# A minibinder for flagellar FliJ

The target is the flagellar protein FliJ from Motilimonas.

Target sequence: MADKALHLVLDQHKKHEQTASIEFAQAQQQLAEFRKQFANLQNYRNQYLQQMHDKGASGLYADSFGHYQKFVAKLEAAMVQQQQALPQVMHQVDVKKRNWIAMQNKRKAVESLIEKREQAAQIKANKQEQKMLDEFANFQFYKKQQDSY

Starting binder: MPDEEIEEAIRDLRAVSALFSAIKELERDPGAPPSEIRALWERAIRFMRRVQRSMDRLAEALS

Predicted starting complex, target first:
């Protein structure tokens, strides 16, 4: 008999694995948002570096120092903020990934157990069928002996 | 290492800020040679390029 309790345990582990998968995806989304914010910072920096280079080549760099000082200060502040947030974002991705893998392994273990019990049940069923076939053949042989006397 | 790249970028940005402050001081000095201001500006550009490399490496590590 396939164990109903074992299939209920499998269903519970599937739900735990699904929850862990969603949490991992959420952590990955937070990292993706971090990467997007960082790409915006890169574009912002690139624009100003190009302006700095162009002004240096033309000799017009004195007109805009206040502007560039504000830019560099904003970029530094953004990088400091990212430095403070990055360890937590990376940590959450790792934690959620490891938990998802752990839940996946638990689900796989229960599936393997169910598969082994189904195989054992099939072997037992095959033996029972063979025993009945042997008994039927013995009955037919006995009946033939009886009918020919 | 993401932490090392961010630290390096912050350090380099602070160097750029210091160079801009020095340039601003030289602008107030009518006797300051234009070549000195240009040299500080070029140094600031070099530090900004270092920031670029640090940010590019960090972006790669995050991908």
């Amino acid at each position: 008999m396939a164990d109903k309790a074992l299939h209920l345990v499998l269903d519970q582990h599937k739900k735990h694995e699904q929850t862990a998968s969603i949490e991992f995806a959420q952590a990955q989304q937070q990292l993706a948002e971090f990467r997007k914010q960082f790409a915006n910072l890169q574009n912002y920096r690139n624009q100003y570096l190009q302006q700095m280079h162009d002004k240096g080549a033309s000799g017009l760099y004195a007109d805009s120092f206040g502007h560039y000082q504000k830019f560099v200060a904003k970029l530094e502040a953004a990088m400091v903020q990212q430095q403070q947030a990055l360890p937590q974002v990376m940590h959450q991705v790792d934690v959620k990934k490891r938990n998802w893998i752990a839940m996946q392994n638990k689900r796989k273990a229960v599936e393997s157990l169910i598969e082994k019990r189904e195989q054992a049940a099939q072997i037992k069923a095959n033996k029972q069928e063979q025993k009945m076939l042997d008994e039927f053949a013995n009955f037919q042989f006995y009946k033939k002996q009886q009918d020919s006397y | 290492m993401p932490d090392e790249e961010i630290e390096e970028a912050i350090r380099d940005l602070r160097a750029v800020s210091a160079l801009f402050s020095a340039i601003k001081e030289l602008e107030r000095d009518p006797g300051a040679p234009p070549s000195e201001i240009r040299a500080l500006w070029e140094r600031a550009i070099r530090f900004m390029r270092r920031v670029q490399r640090s940010m590019d490496r960090l972006a790669e590590a995050l991908s």

Every structure and outcome here is a computed prediction, not a measurement.

## The end of the binder's second helix

Problem: The binder's Leu58 rests against target Phe38. Does L58Y weaken the predicted interaction?

Solution: No, the predicted interaction tightens, and this mutant becomes the working design. Tyr58 keeps Phe38, reaches target Leu86 and hydrogen-bonds to Gln82. A ring with a polar tip probably suits this mixed surface.

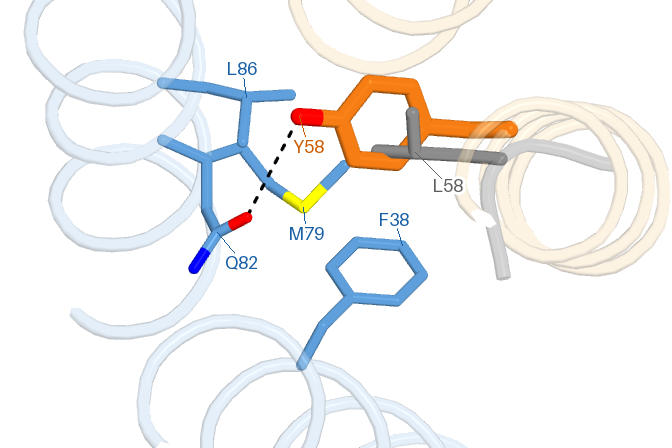
L58Y beside target Phe38, Met79, Gln82 and Leu86, with the old side chain gray, the new orange and the target blue. Each close-up shows one of several predicted models, with close polar atoms joined by dashes; a bond that most other predictions lack is treated as absent in the text.

Problem: The binder's Ala59 also lies against target Phe38. Does the A59D mutant gain or lose predicted affinity?

Solution: It loses a great deal, and the change is dropped. No reliable binding arrangement emerges, perhaps because a carboxylate would have to shed water against an aromatic ring.

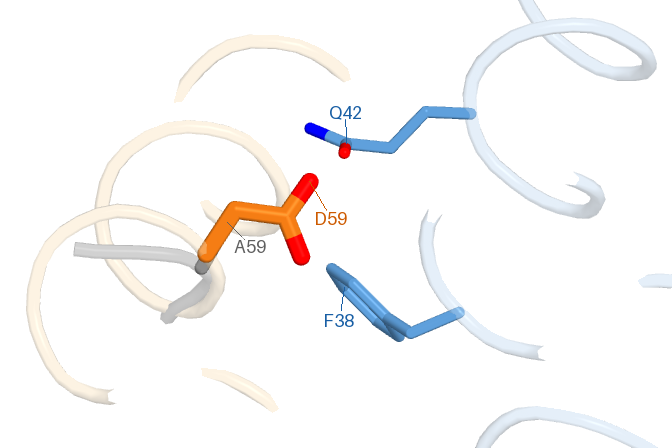
A59D laid onto the earlier pose, near target Phe38 and Gln42.

## The binder's N-terminus and central face

Problem: Binder Asp3 has no lasting target contact, while Met48 touches target Arg45, Leu49, Met52 and Phe71. Which way does predicted affinity move with D3W and M48L?

Solution: Upward, and both changes join the working design. Trp3 covers target Leu86 and Pro87, while Leu48 keeps the old partners except Arg45. Added nonpolar burial may help, but this mutant cannot divide the credit.

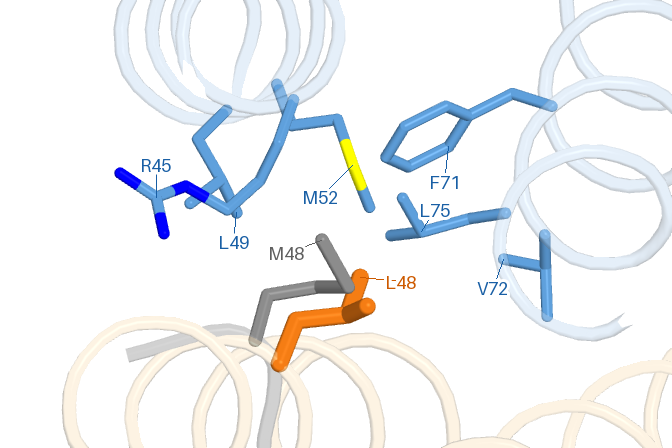
M48L among target Arg45, Leu49, Met52, Phe71, Val72 and Leu75.

Problem: Binder Met55 nestles among target Phe38, Leu41, Gln42, Arg45, Leu75 and Met79. Would M55Q be expected to bind less well than the working design?

Solution: Yes, far less well, with no dependable complex predicted. Glutamine is similar in length, but its amide probably finds too few hydrogen-bond partners in this largely oily pocket. Met55 stays.

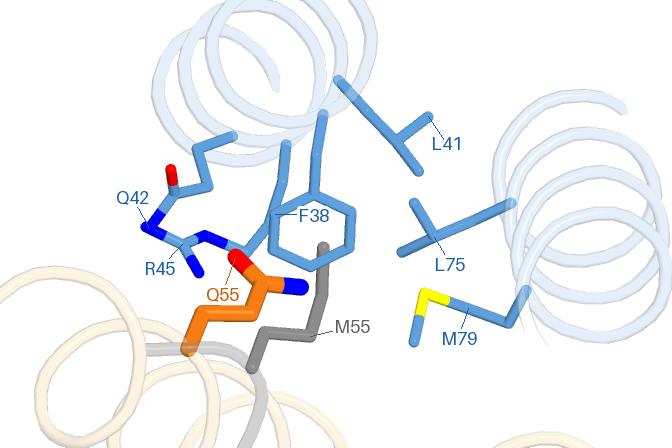
M55Q laid onto the earlier pose, among target Phe38, Leu41, Gln42, Arg45, Leu75 and Met79.

## The rim near target Leu60 and His53

Problem: Binder Glu27 grazes target Leu60, and Arg49 grazes target His53. Do E27R and R49E together weaken the modelled interaction?

Solution: No, it is essentially unaffected, and neither is kept. Arg27 hydrogen-bonds to the target's Leu60 backbone and touches Phe65, while Glu49 hydrogen-bonds to His53. At an exposed edge, such bonds may merely replace bonds to water.

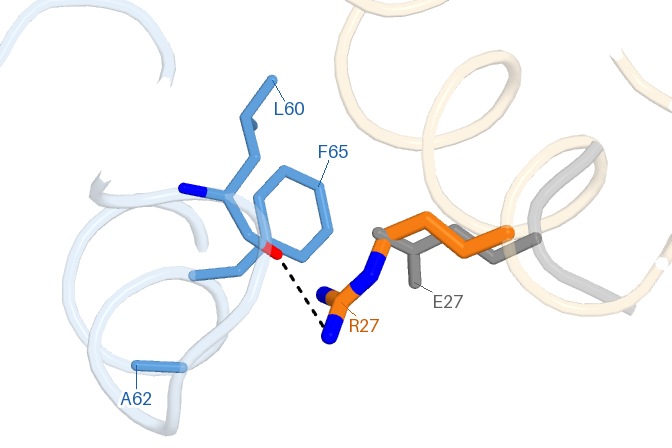
E27R near target Leu60, Ala62 and Phe65.

Problem: Binder Glu27 still just brushes target Leu60. With E27R alone, is predicted affinity gained or lost?

Solution: Neither, so Glu27 remains. The bond to the target's Leu60 backbone forms again without clear benefit. This makes it unlikely that the previous pair hid a large gain and a matching loss.

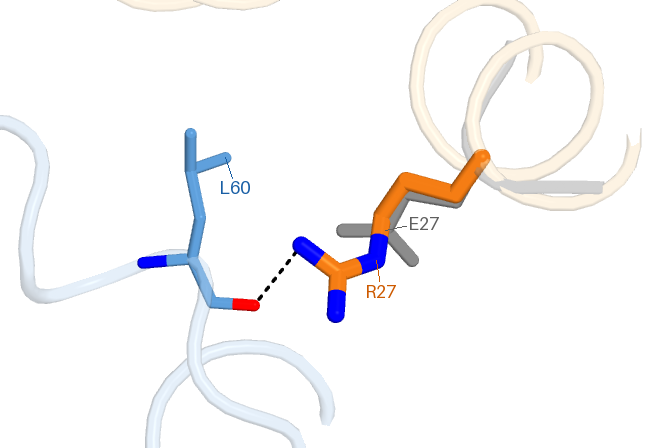
E27R beside target Leu60.

## The middle of the binder's second helix

Problem: Binder Leu48 sits against target Leu49, Met52 and Phe71. Where does L48M take the predicted affinity?

Solution: Sharply downward, so Leu48 stays. The binder docks differently, with Met48 against target Tyr68 and Phe71. Branched leucine may fix the arrangement better than flexible methionine. Yet methionine served before Trp3 arrived, so the preference may depend on the rest of the binder.

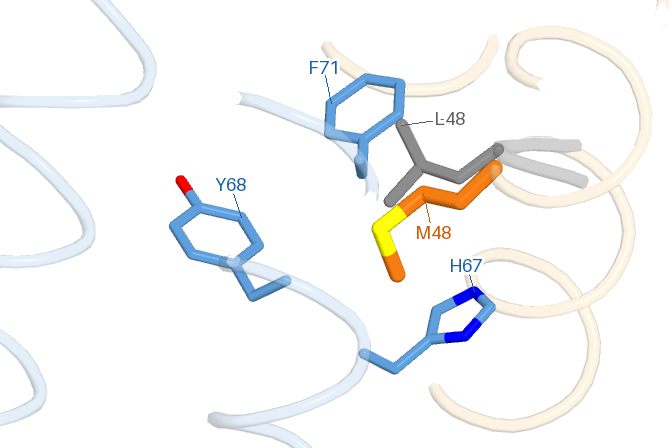
L48M with the old binder laid onto the new pose, near target His67, Tyr68 and Phe71.

Problem: Binder Ile45 leans on target Met52. Would I45V be predicted to bind less well?

Solution: No, about as well, and Ile45 is retained. The shorter valine hardly reaches Met52, suggesting that this contact contributes little.

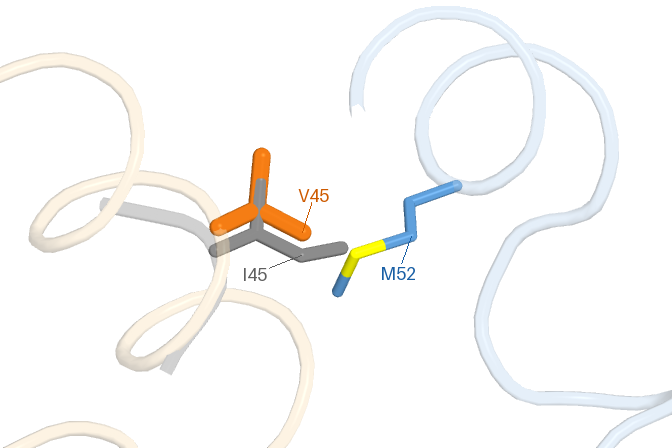
I45V beside target Met52.

Problem: Binder Arg49 skims target His53, and Met55 fills the pocket around target Phe38, Leu41 and Met79. Does combining R49E with M55Q weaken the computed interaction?

Solution: Yes, it weakens it greatly, and both are discarded. No convincing complex forms. M55Q did the same alone, so it is the likely cause, and Glu49 offers no rescue.

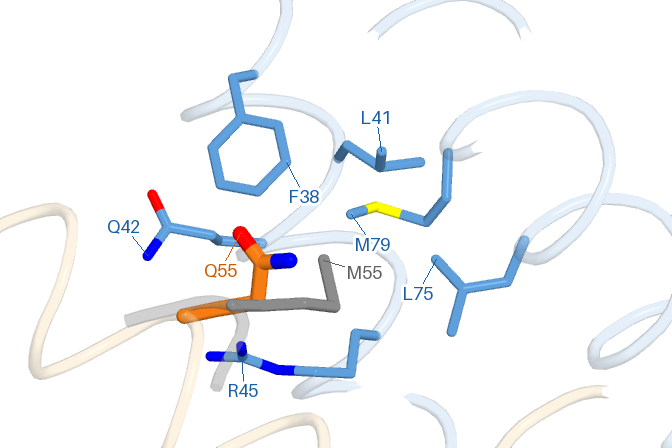
M55Q laid onto the earlier pose, surrounded by target Phe38, Leu41, Gln42, Arg45, Leu75 and Met79.

## Along both binder helices

Problem: Binder Ile23 contacts target Leu60 and Phe65. Does I23R gain or lose modelled affinity?

Solution: Neither, and the working design stands. Arg23 still touches Phe65 and hydrogen-bonds to the target's Ala62 backbone, while nearby contacts reshuffle. Its long stem may substitute for isoleucine's nonpolar surface.

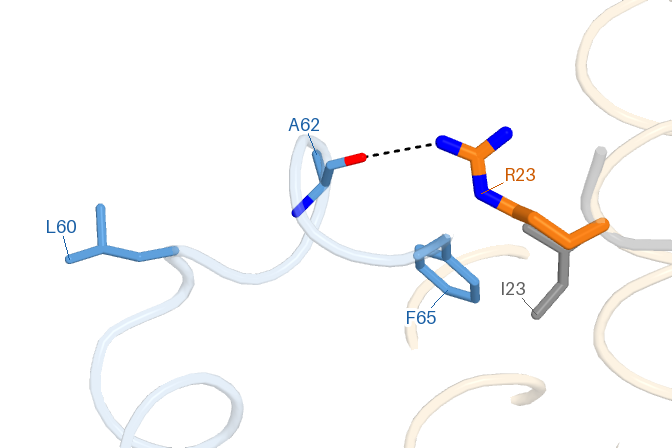
I23R near target Leu60, Ala62 and Phe65.

Problem: Ala18, in the binder's first helix, makes no consistent target contact. Which way does A18P move predicted affinity?

Solution: Nowhere; it stays put, and Ala18 is kept. Pro18 also stays clear of the target. Proline usually disrupts helices, so this result should not be read as evidence that folding is unharmed.

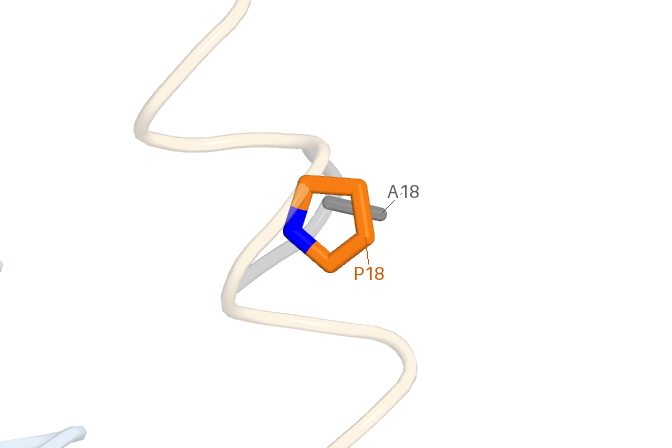
A18P, with no target residue close enough to draw.

Problem: Binder Leu48 meets target Leu49, Met52 and Phe71, while Leu62 meets target Phe34 and Leu86. Would a mutant with L48E and L62M be expected to bind less well?

Solution: Yes, much less well, and both leucines stay. Glu48 now lies against target Tyr48, and Met62 has no stable partner. Charge in a hydrophobic patch is a plausible cause, although the two changes are not separated.

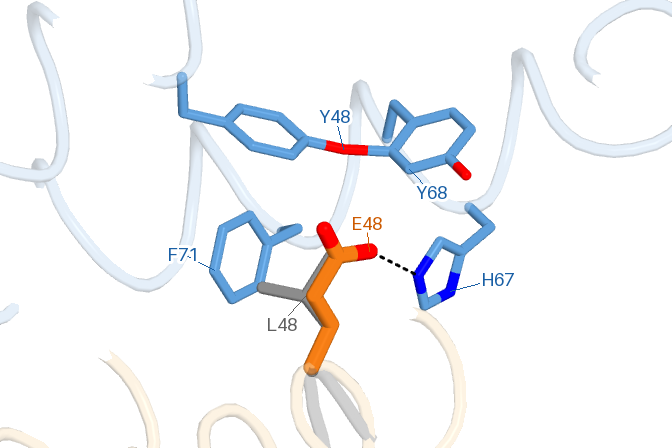
L48E with the old binder laid onto the new pose, near target Tyr48, His67, Tyr68 and Phe71.

Problem: Binder Ile10 touches target Met79, Val80 and Gln83, while Tyr58 engages target Phe38, Leu86 and Gln82. Do I10Q and Y58L weaken the predicted interaction?

Solution: Yes, severely, and neither is adopted. No trustworthy arrangement is found. Reverting to Leu58 undoes an earlier gain, but the starting binder docked with that leucine, so making position 10 polar may also contribute.

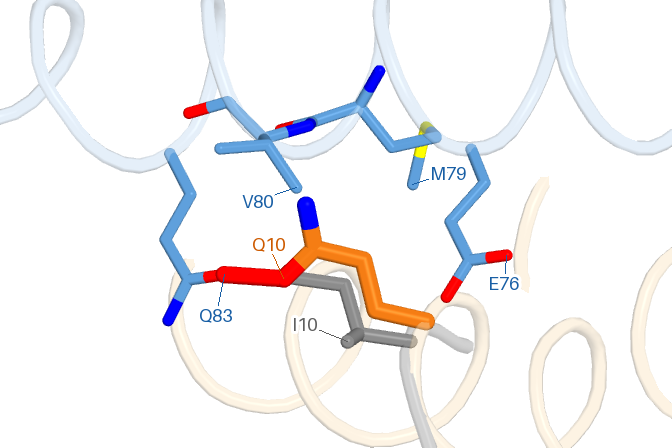
I10Q near target Glu76, Met79, Val80 and Gln83.

Problem: The binder's terminal Ser63 only brushes target Arg35. Does S63I gain or lose predicted affinity?

Solution: Neither, so serine remains. Ile63 is just as loosely associated with Arg35, probably because the chain's end offers it nowhere to bury itself.

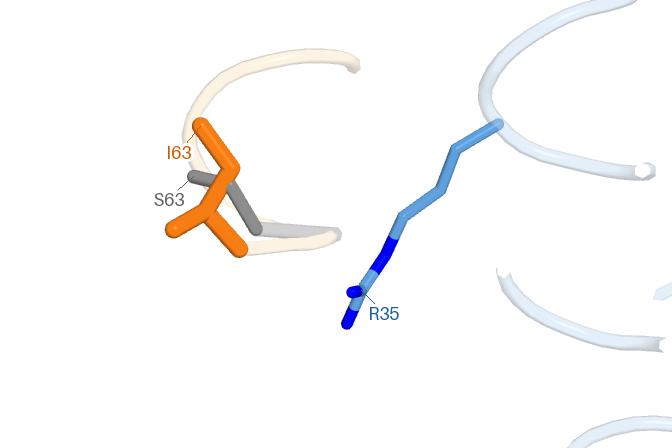
S63I beside target Arg35.

Problem: Binder Phe20 lies among target Phe65, Tyr68, Gln69 and Val72, while Val51 skims target Leu75. Which direction does computed affinity take with F20Y and V51F?

Solution: It holds level, and neither change is carried forward. Tyr20 keeps the same partners, and Phe51 presses on target Arg45 and Leu75. Contacts lost elsewhere, including binder Val16 with target Val72, may offset the extra packing.

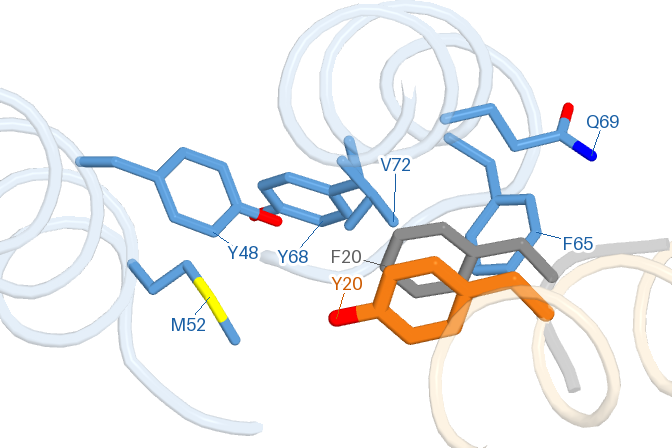
F20Y among target Tyr48, Met52, Phe65, Tyr68, Gln69 and Val72.

Problem: Binder Ile37 lightly touches target Leu60 and Tyr61, and Arg49 lightly touches target His53. Would I37N with R49E be predicted to bind less well?

Solution: No, about as well, leaving the working design unchanged. Asn37 rests on target Tyr61, while Glu49 touches target Leu49 and hydrogen-bonds to His53. Both positions seem peripheral enough to accept polar side chains.

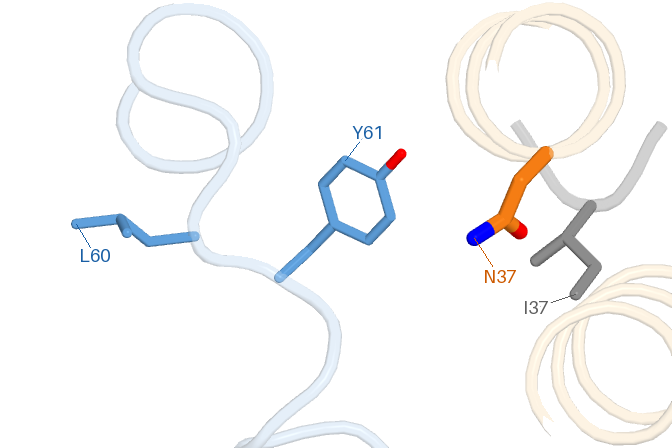
I37N near target Leu60 and Tyr61.

## The whole interface

The best design overall carries D3W, M48L and L58Y, and is predicted to bind far better than the start.

Final binder: MPWEEIEEAIRDLRAVSALFSAIKELERDPGAPPSEIRALWERAIRFLRRVQRSMDRYAEALS

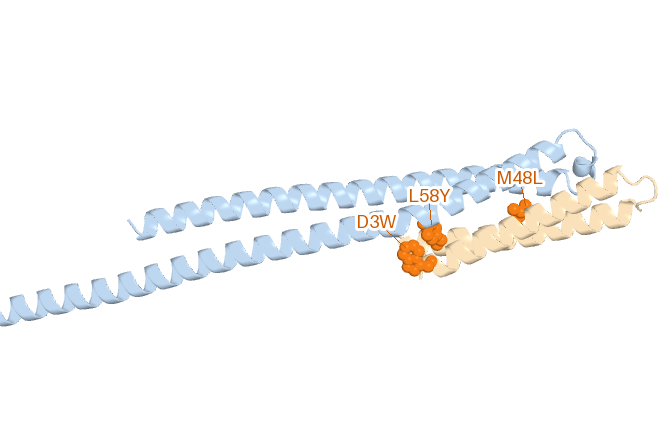
The final complex, with the target pale blue, the binder pale orange and the changed side chains as orange spheres.

The predictions favor a binder that covers FliJ's helical face with well-fitted nonpolar side chains. Binder Met55 fills the pocket around target Phe38, Leu41, Leu75 and Met79, and Leu48 fits against target Leu49, Met52 and Phe71. Position 58 favors tyrosine, which offers both packing and a bond to target Gln82, while small, uncharged Ala59 suits Phe38. Binder Trp3 and Ile10 extend the nonpolar cover, though neither was changed alone.

Binder Phe20 and Trp41 provide aromatic surface around target Phe65 and Tyr68, and binder Arg14 and Asp56 form salt bridges with target Glu76 and Arg45. Their individual importance remains untested.

The models argue against a polar residue at binder position 55, a charge at 59 and probably at 48, and methionine at 48 in this design. Binder positions 23, 27, 37, 49 and 63 tolerate the changes tried, but new hydrogen bonds at the rim bring no clear predicted gain.